# A minibinder against a YwqK family antitoxin

The target is a YwqK family antitoxin from Paenibacillaceae, possibly a single domain of it: MEKIVDEEMLDYDDDIRTYCDQPFTGIGYVKYPNGVTKRETHYKDGFPHGFRREWFPNGKIQTEYELRRGKVHGRRTYWHSNDSIRSIGHYEWGVELDYTEWSENGELIEKRKLDPESPDSNYKILLKFREHYSKYENL

The starting binder has 72 residues: MKKELTGEDRAEIEELIPLLARYMNENMGVDPDDESDRRDGGFSLREMLDFLEDVFQDPDFDSEELRRILRR

In silico complex, binder last:
């Protein structure tokens, strides 16, 4: 049974979320004053790991994204308040790989893609993050 | 093959911490106006030190190239 707690029951020990002085594994939630869930975050060993979801005050989904060891790792989706997709991006260790954004009417606003050949791109630091974080994939 | 860190390496790592912190805030999908994103999506001092020590132990690492990337 997953432990599900209000985030005000959690503390920080440096960058680790704790519950009863132990690294937290479970689900933390935040609610709006009206009781509607605002945010839900999955944690593993004190770090966001799995999914984080956020909702508008009216209960409709606003954001969903995957996390690993506290970093965006996977797909990040935002919605407009009319339930249409606002943006989809893909990330690795927090580094944006690609990103597409649309208007409420579905018109393309922007499209970006990480260019490994560009001297100004984040590709080189992504390679260092990949190497650095490989040690945590076996723990 | 990892090299040992010198006092000069550690001094350079200390200089790079604020550059790395700024780079992460500006480039890593962290929304600075979202309190939860700042706390959970950013890098702690411990994480930044661990990262920099790891890359400095690589004998092929070019610290000037990293500095240029972080200043972009």
């Amino acid at each position: 049974m997953e432990k599900i707690v209000d985030e005000e029951m959690l503390d920080y020990d440096d960058d680790i979320r704790t519950y009863c002085d132990q690294p937290f594994t479970g689900i933390g939630y935040v609610k709006y004053p009206n009781g509607v869930t605002k945010r839900e975050t999955h944690y593993k060993d004190g770090f966001p790991h799995g999914f984080r979801r956020e909702w508008f005050p009216n209960g409709k989904i606003q954001t969903e994204y995957e996390l690993r060891r506290g970093k965006v790792h996977g797909r990040r989706t935002y919605w407009h308040s009319n339930d249409s997709i606002r943006s989809i991006g893909h990330y690795e260790w927090g580094v944006e790989l690609d990103y597409t954004e649309w208007s409420e009417n579905g018109e393309l606003i922007e499209k970006r893609k990480l260019d490994p050949e560009s001297p100004d791109s984040n590709y080189k630091i992504l390679l260092k993050f990949r190497e650095h974080y490989s040690k945590y994939e076996n723990l | 093959m990892k090299k040992e860190l010198t006092g000069e390496d550690r001094a350079e790592i200390e200089e790079l911490i604020p550059l790395l912190a700024r780079y992460m805030n500006e480039n890593m999908g962290v929304d600075p106006d979202d309190e939860s994103d700042r706390r959970d999506g950013g890098f702690s001092l411990r994480e930044m030190l661990d990262f920099l020590e790891d890359v400095f132990q690589d004998p092929d690492f070019d610290s000037e190239e990293l500095r240029r990337i972080l200043r972009r």

One side of the site is a target helix carrying Asn122, Lys124, Ile125, Lys128, Phe129 and His132, which meets the binder's first, third and fourth helices. The other side is a stretch of strands and loops, where target Tyr12, Asp14, Asp15, Arg52 and Lys71 meet the middle of the binder chain. All structures and binding outcomes here are computed, and none is measured. Each candidate makes one change to the current lead, which is at first the starting binder.

## The central segment and third helix

For R39L, predicted binding to the target is steady. Binder Arg39, in the second helix, rests against target Tyr12, whereas leucine only grazes that ring. Neither the contact nor the positive charge seems essential.

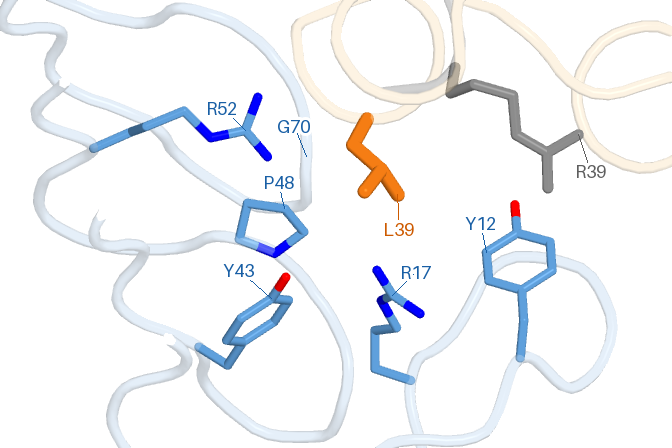
R39L near target Tyr12, Arg17 and Arg52, with the old binder laid onto the new pose; the old side chain is gray, the new one orange and target residues blue. Here and below, any dashes link polar atoms that lie close in one sampled model; the description keeps to bonds found in a majority of the models.

Should F43K be made, recognition of the target is expected to stay much the same. Binder Phe43, in the central loop, lies against target Lys71, Phe129 and Tyr133, while lysine only brushes Gly70 and Lys71. Binder Glu47 also switches its salt bridge from target Lys71 to Arg69. The contacts do not explain why losing the ring costs so little.

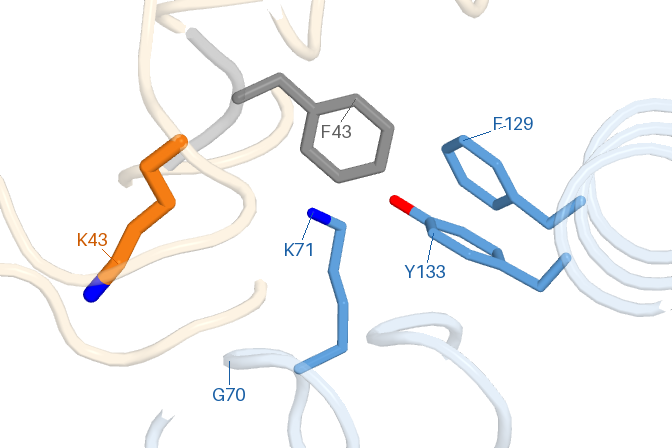
F43K beside target Gly70, Lys71, Phe129 and Tyr133.

The F51M candidate is classed as reducing predicted affinity. Binder Phe51, in the third helix, nestles among target Lys128, Phe129 and His132. With methionine the binder cannot be placed reliably, so there are no new contacts to interpret. A broad, rigid ring probably fits this patch better than a flexible chain.

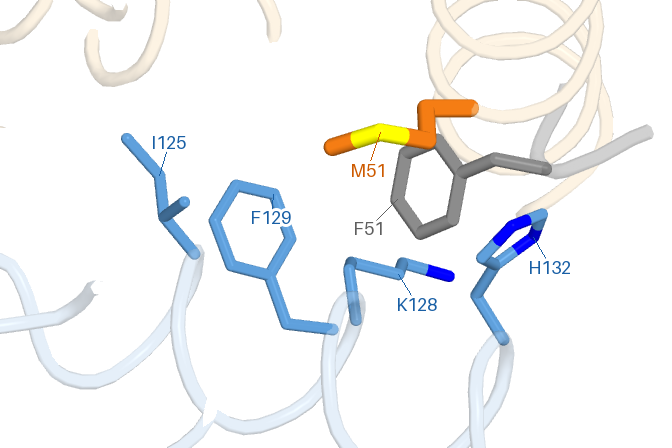
F51M with target Ile125, Lys128, Phe129 and His132.

## The first helix

With Y23K, predicted binding moves upward, and this candidate becomes the current lead. Binder Tyr23 hydrogen-bonds to target Asn122 and leans on Ile125, whereas lysine scarcely reaches Asn122. Binder Met24 now settles on Ile125, Met28 gains a backbone hydrogen bond with target Arg76, and binder Asp40 pairs with target Arg39. A close approach of like charges, binder Asp34 and target Glu54, also disappears. Removing the ring may let the rest of the interface seat better.

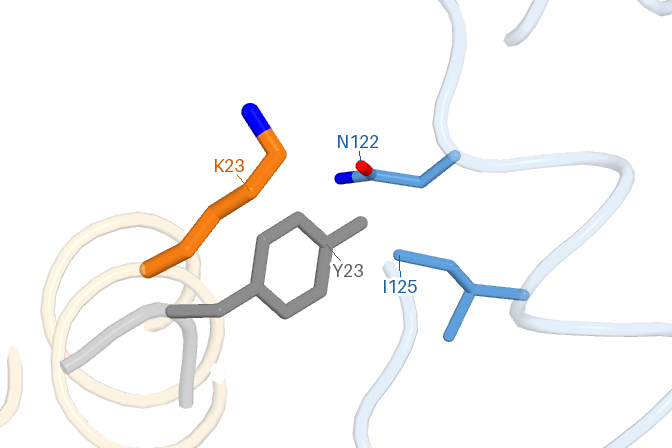
Y23K next to target Asn122 and Ile125.

## The central segment and the C-terminus

Modeling suggests that, upon F43D, the binder loses affinity. In the current lead, Phe43 contacts target Lys71, Gly94 and Phe129. Aspartate keeps only a glancing contact with Lys71, the pose shifts, and binder Met24 leaves target Ile125. Since lysine is tolerated here in the starting binder, the trouble may be a short, strongly hydrated carboxylate more than the missing ring.

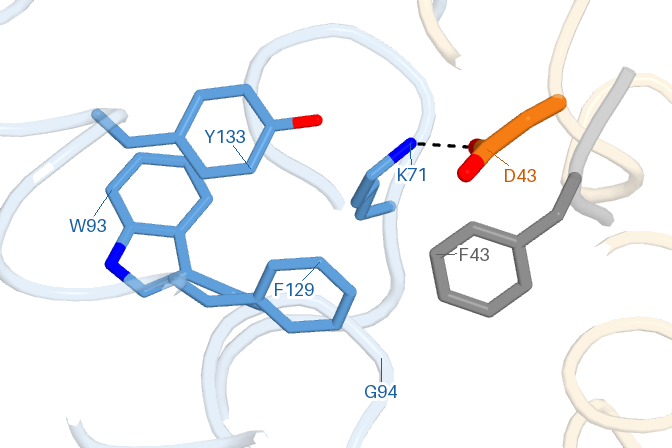
F43D among target Lys71, Trp93, Gly94, Phe129 and Tyr133.

Our model suggests that R39L, now made alongside Lys23, has little effect on recognition. Here binder Arg39 touches target Tyr12 and forms a salt bridge with Asp15. Leucine lies against both, so simple packing appears to serve as well as the charge pair. The current lead keeps arginine.

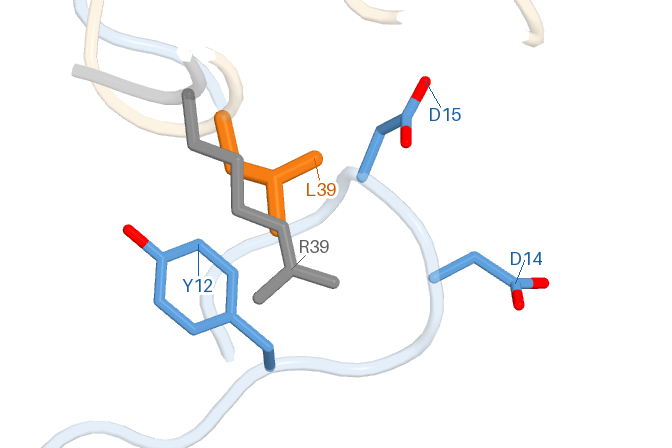
R39L with target Tyr12, Asp14 and Asp15.

For R72G, computed binding is about level. The binder's C-terminal arginine lies against target Asp120 and forms a salt bridge with it, while glycine makes no lasting contact. An ion pair at a chain end is often mobile and well solvated, which may explain its small worth.

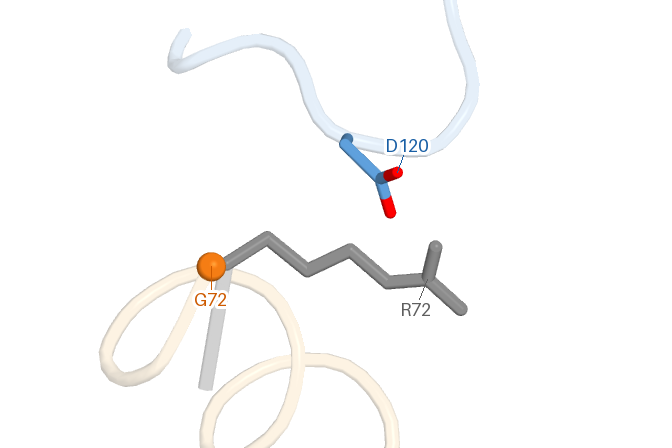
R72G opposite target Asp120.

Should D40W be made, recognition is predicted to deteriorate. Binder Asp40, in the central loop, forms salt bridges with target Arg39 and Arg52, plus a backbone hydrogen bond with Arg52. Tryptophan merely skims Arg52 and Gly70, and binder Gly42 loses its backbone bond to target Lys71. A bulky neutral ring seems a poor substitute for a carboxylate beside these arginines.

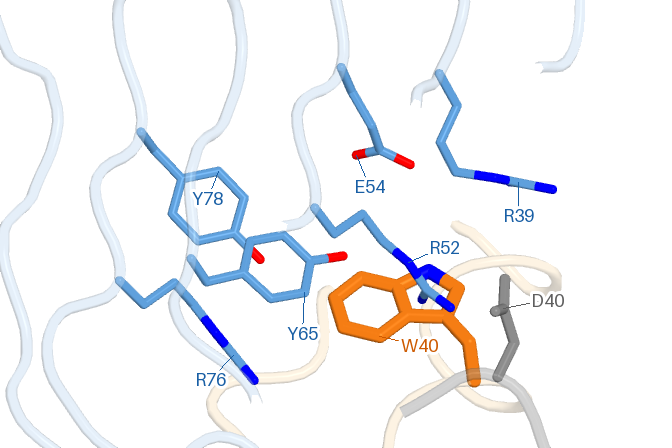
D40W near target Arg39, Arg52, Glu54 and Arg76.

The R72S candidate is classed as neutral for predicted affinity. Serine gives up the salt bridge but still touches target Asp120 and hydrogen-bonds to its backbone. As with glycine, the nature of this contact appears to matter little.

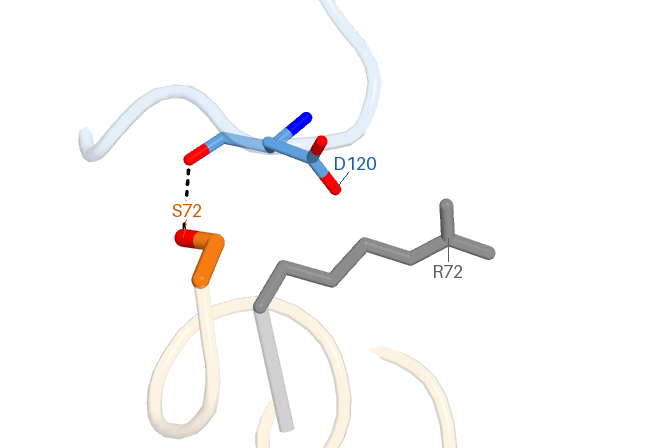
R72S beside target Asp120.

With R39I, predicted binding moves sharply downward. The pose shifts, and isoleucine leaves target Tyr12 and Asp15 for faint contacts with Arg52 and Gly70. Binder Met24 loses target Ile125, and binder Phe43 loses target Gly94. Because leucine is tolerated, lost charge is an unlikely cause. Isoleucine branches at the beta carbon, close to the backbone, and may fit badly in the second helix.

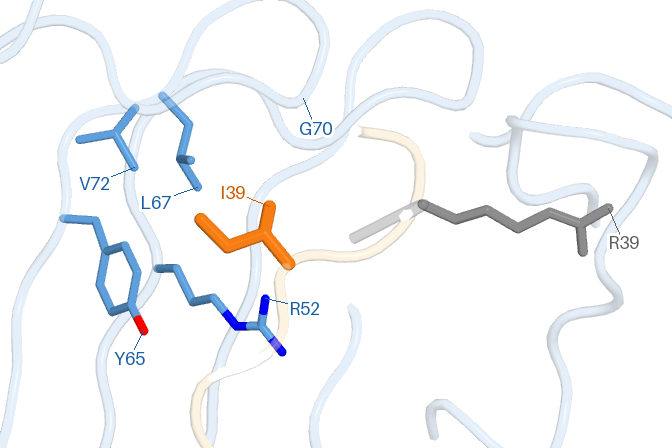
R39I near target Arg52, Leu67 and Gly70, with the old binder laid onto the new pose.

## The first and third helices

Modeling suggests that, upon L20F, the binder loses affinity. Binder Leu20, in the first helix, hardly meets target Ile125, while phenylalanine reaches Phe129. Some hydrogen bonds appear elsewhere, but binder Asp40 loses its salt bridge to target Arg39 and its backbone bond to Arg52. The added bulk may buy local packing at the central loop's expense.

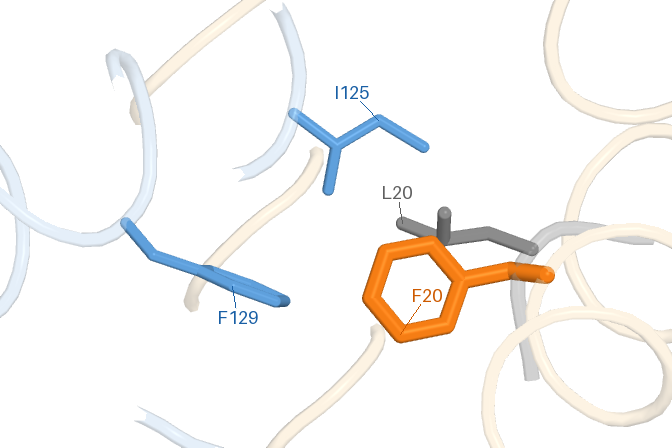
L20F facing target Ile125 and Phe129.

Our model suggests that N27D enhances recognition, and it joins Y23K in the current lead. Binder Asn27, in the first helix, only grazes target Asn122, whereas aspartate hydrogen-bonds to it. A carboxylate is a stronger acceptor than an amide of nearly the same size, which plausibly accounts for the gain.

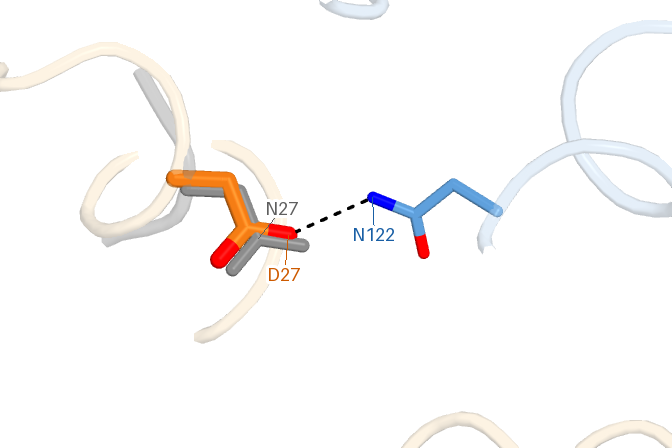
N27D beside target Asn122.

For E47V, predicted binding is lower. Binder Glu47, in the third helix, forms a salt bridge with target Lys71. Valine still touches the lysine but cannot answer its charge, and binder Met24 loses target Phe129 as binder Met48 takes it up. Both the lost ion pair and valine's weak helix preference could contribute.

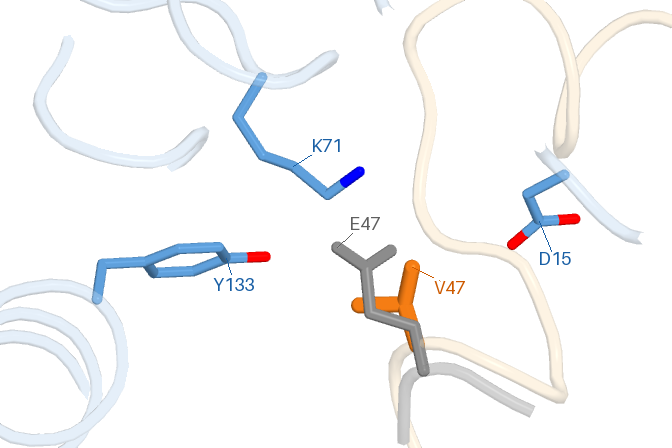
E47V with target Asp15, Lys71 and Tyr133.

Should K23Y be made, restoring the starting residue, recognition is expected to deteriorate greatly. Where lysine has only a faint contact, tyrosine again hydrogen-bonds to target Asn122 and covers Ile125. Meanwhile binder Asp27 loses Asn122 and binder Met24 loses Ile125. The tyrosine apparently competes with its own neighbors for the same partners.

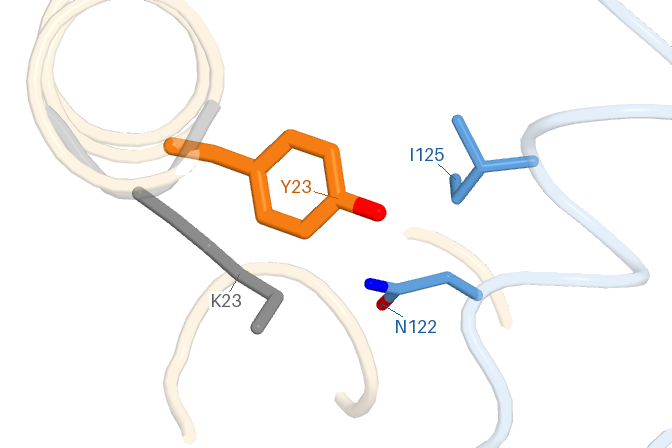
K23Y next to target Asn122 and Ile125.

## Around target Gly94

The F43Y candidate is classed as neutral for predicted affinity. Tyrosine keeps phenylalanine's contacts with target Lys71, Gly94 and Phe129, and adds hydrogen bonds to the backbone of Trp93, Gly94 and Val95. These may only repay the cost of stripping water from the hydroxyl. The current lead keeps phenylalanine.

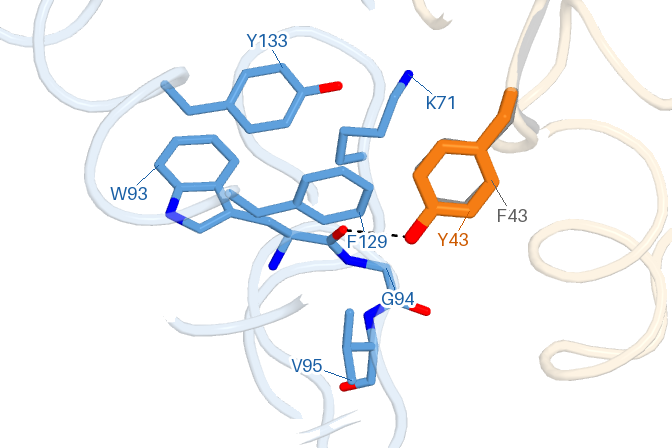
F43Y among target Lys71, Trp93, Gly94, Val95 and Phe129.

With D27V, predicted binding falls steeply. Valine cannot make aspartate's hydrogen bond and only brushes target Tyr91, Gly94 and Asn122. Binder Met24 and Leu66 both come away from target Ile125. A nonpolar, beta-branched residue here probably unsettles the surrounding packing as well as removing the bond.

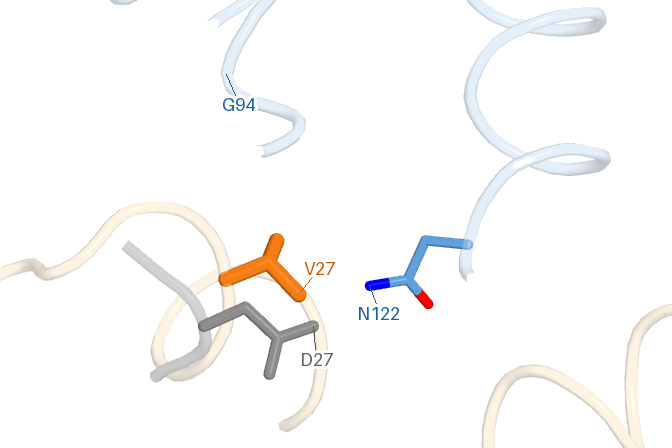
D27V near target Gly94 and Asn122.

## The periphery

Modeling suggests that, upon R10E, the binder retains its affinity. This position lies early in the first helix, and neither residue makes a persistent target contact, which fits the indifference to a reversed charge.

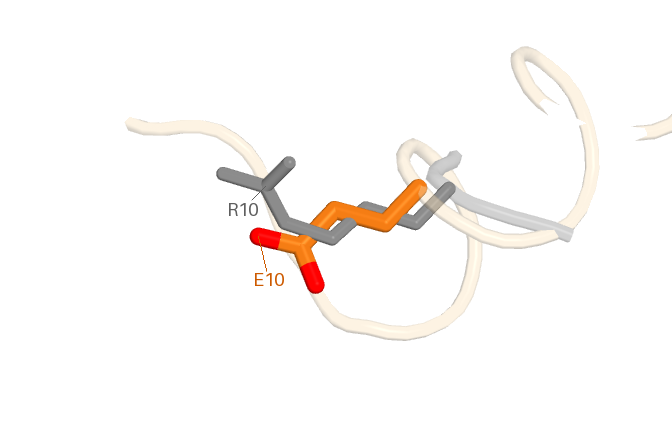
R10E, with no target residue close enough to be drawn.

Our model suggests that R72A leaves recognition essentially unaffected. In the current lead, Arg72 touches target Asp120 without a salt bridge, and alanine does the same. The long charged side chain again seems dispensable.

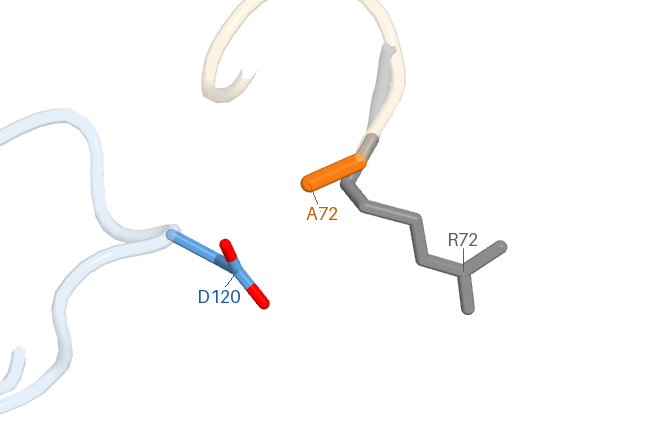
R72A opposite target Asp120.

## The whole interface

The best design overall carries Y23K and N27D, and is predicted to bind far better than the starting binder: MKKELTGEDRAEIEELIPLLARKMNEDMGVDPDDESDRRDGGFSLREMLDFLEDVFQDPDFDSEELRRILRR

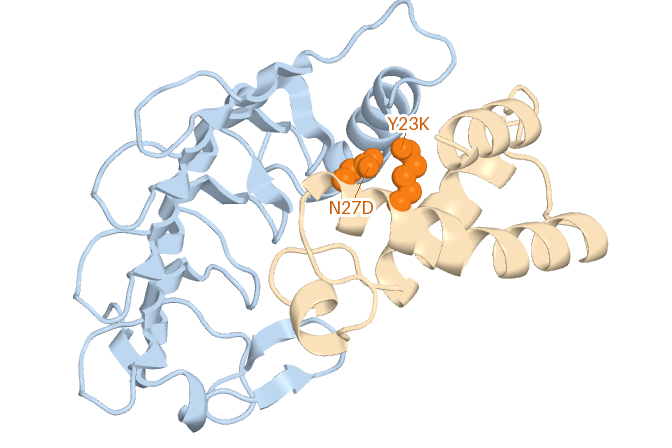
The final complex, with the target pale blue, the binder pale orange and the side chains that differ from the start as orange spheres.

Along the target helix, the predictions favor a small hydrogen-bond acceptor, aspartate, at binder position 27 for target Asn122, and an aromatic ring at position 51 for target Lys128, Phe129 and His132. Position 23 does better with a flexible lysine, which leaves target Ile125 available to binder Met24. In the final model, binder Leu66 and Ile69 also cover Ile125, while binder Asp58 and Glu65 pair with target Lys128 and Lys124, though no candidate tests these positions.

Across the strands and loops, the predictions favor acidic residues at binder positions 40 and 47, facing target Arg52 and Lys71. Binder position 43 accepts phenylalanine or tyrosine, and lysine at least in the starting binder. Position 39 accepts arginine or leucine, and positions 10 and 72 tolerate every change tried.

In the binder, the models argue against tyrosine at 23, isoleucine at 39, valine at 27 or 47, aspartate at 43, methionine at 51, and large rings at 20 or 40. Added contacts at one residue are a poor guide on this surface, so each change is best judged by what it does to the interface around it.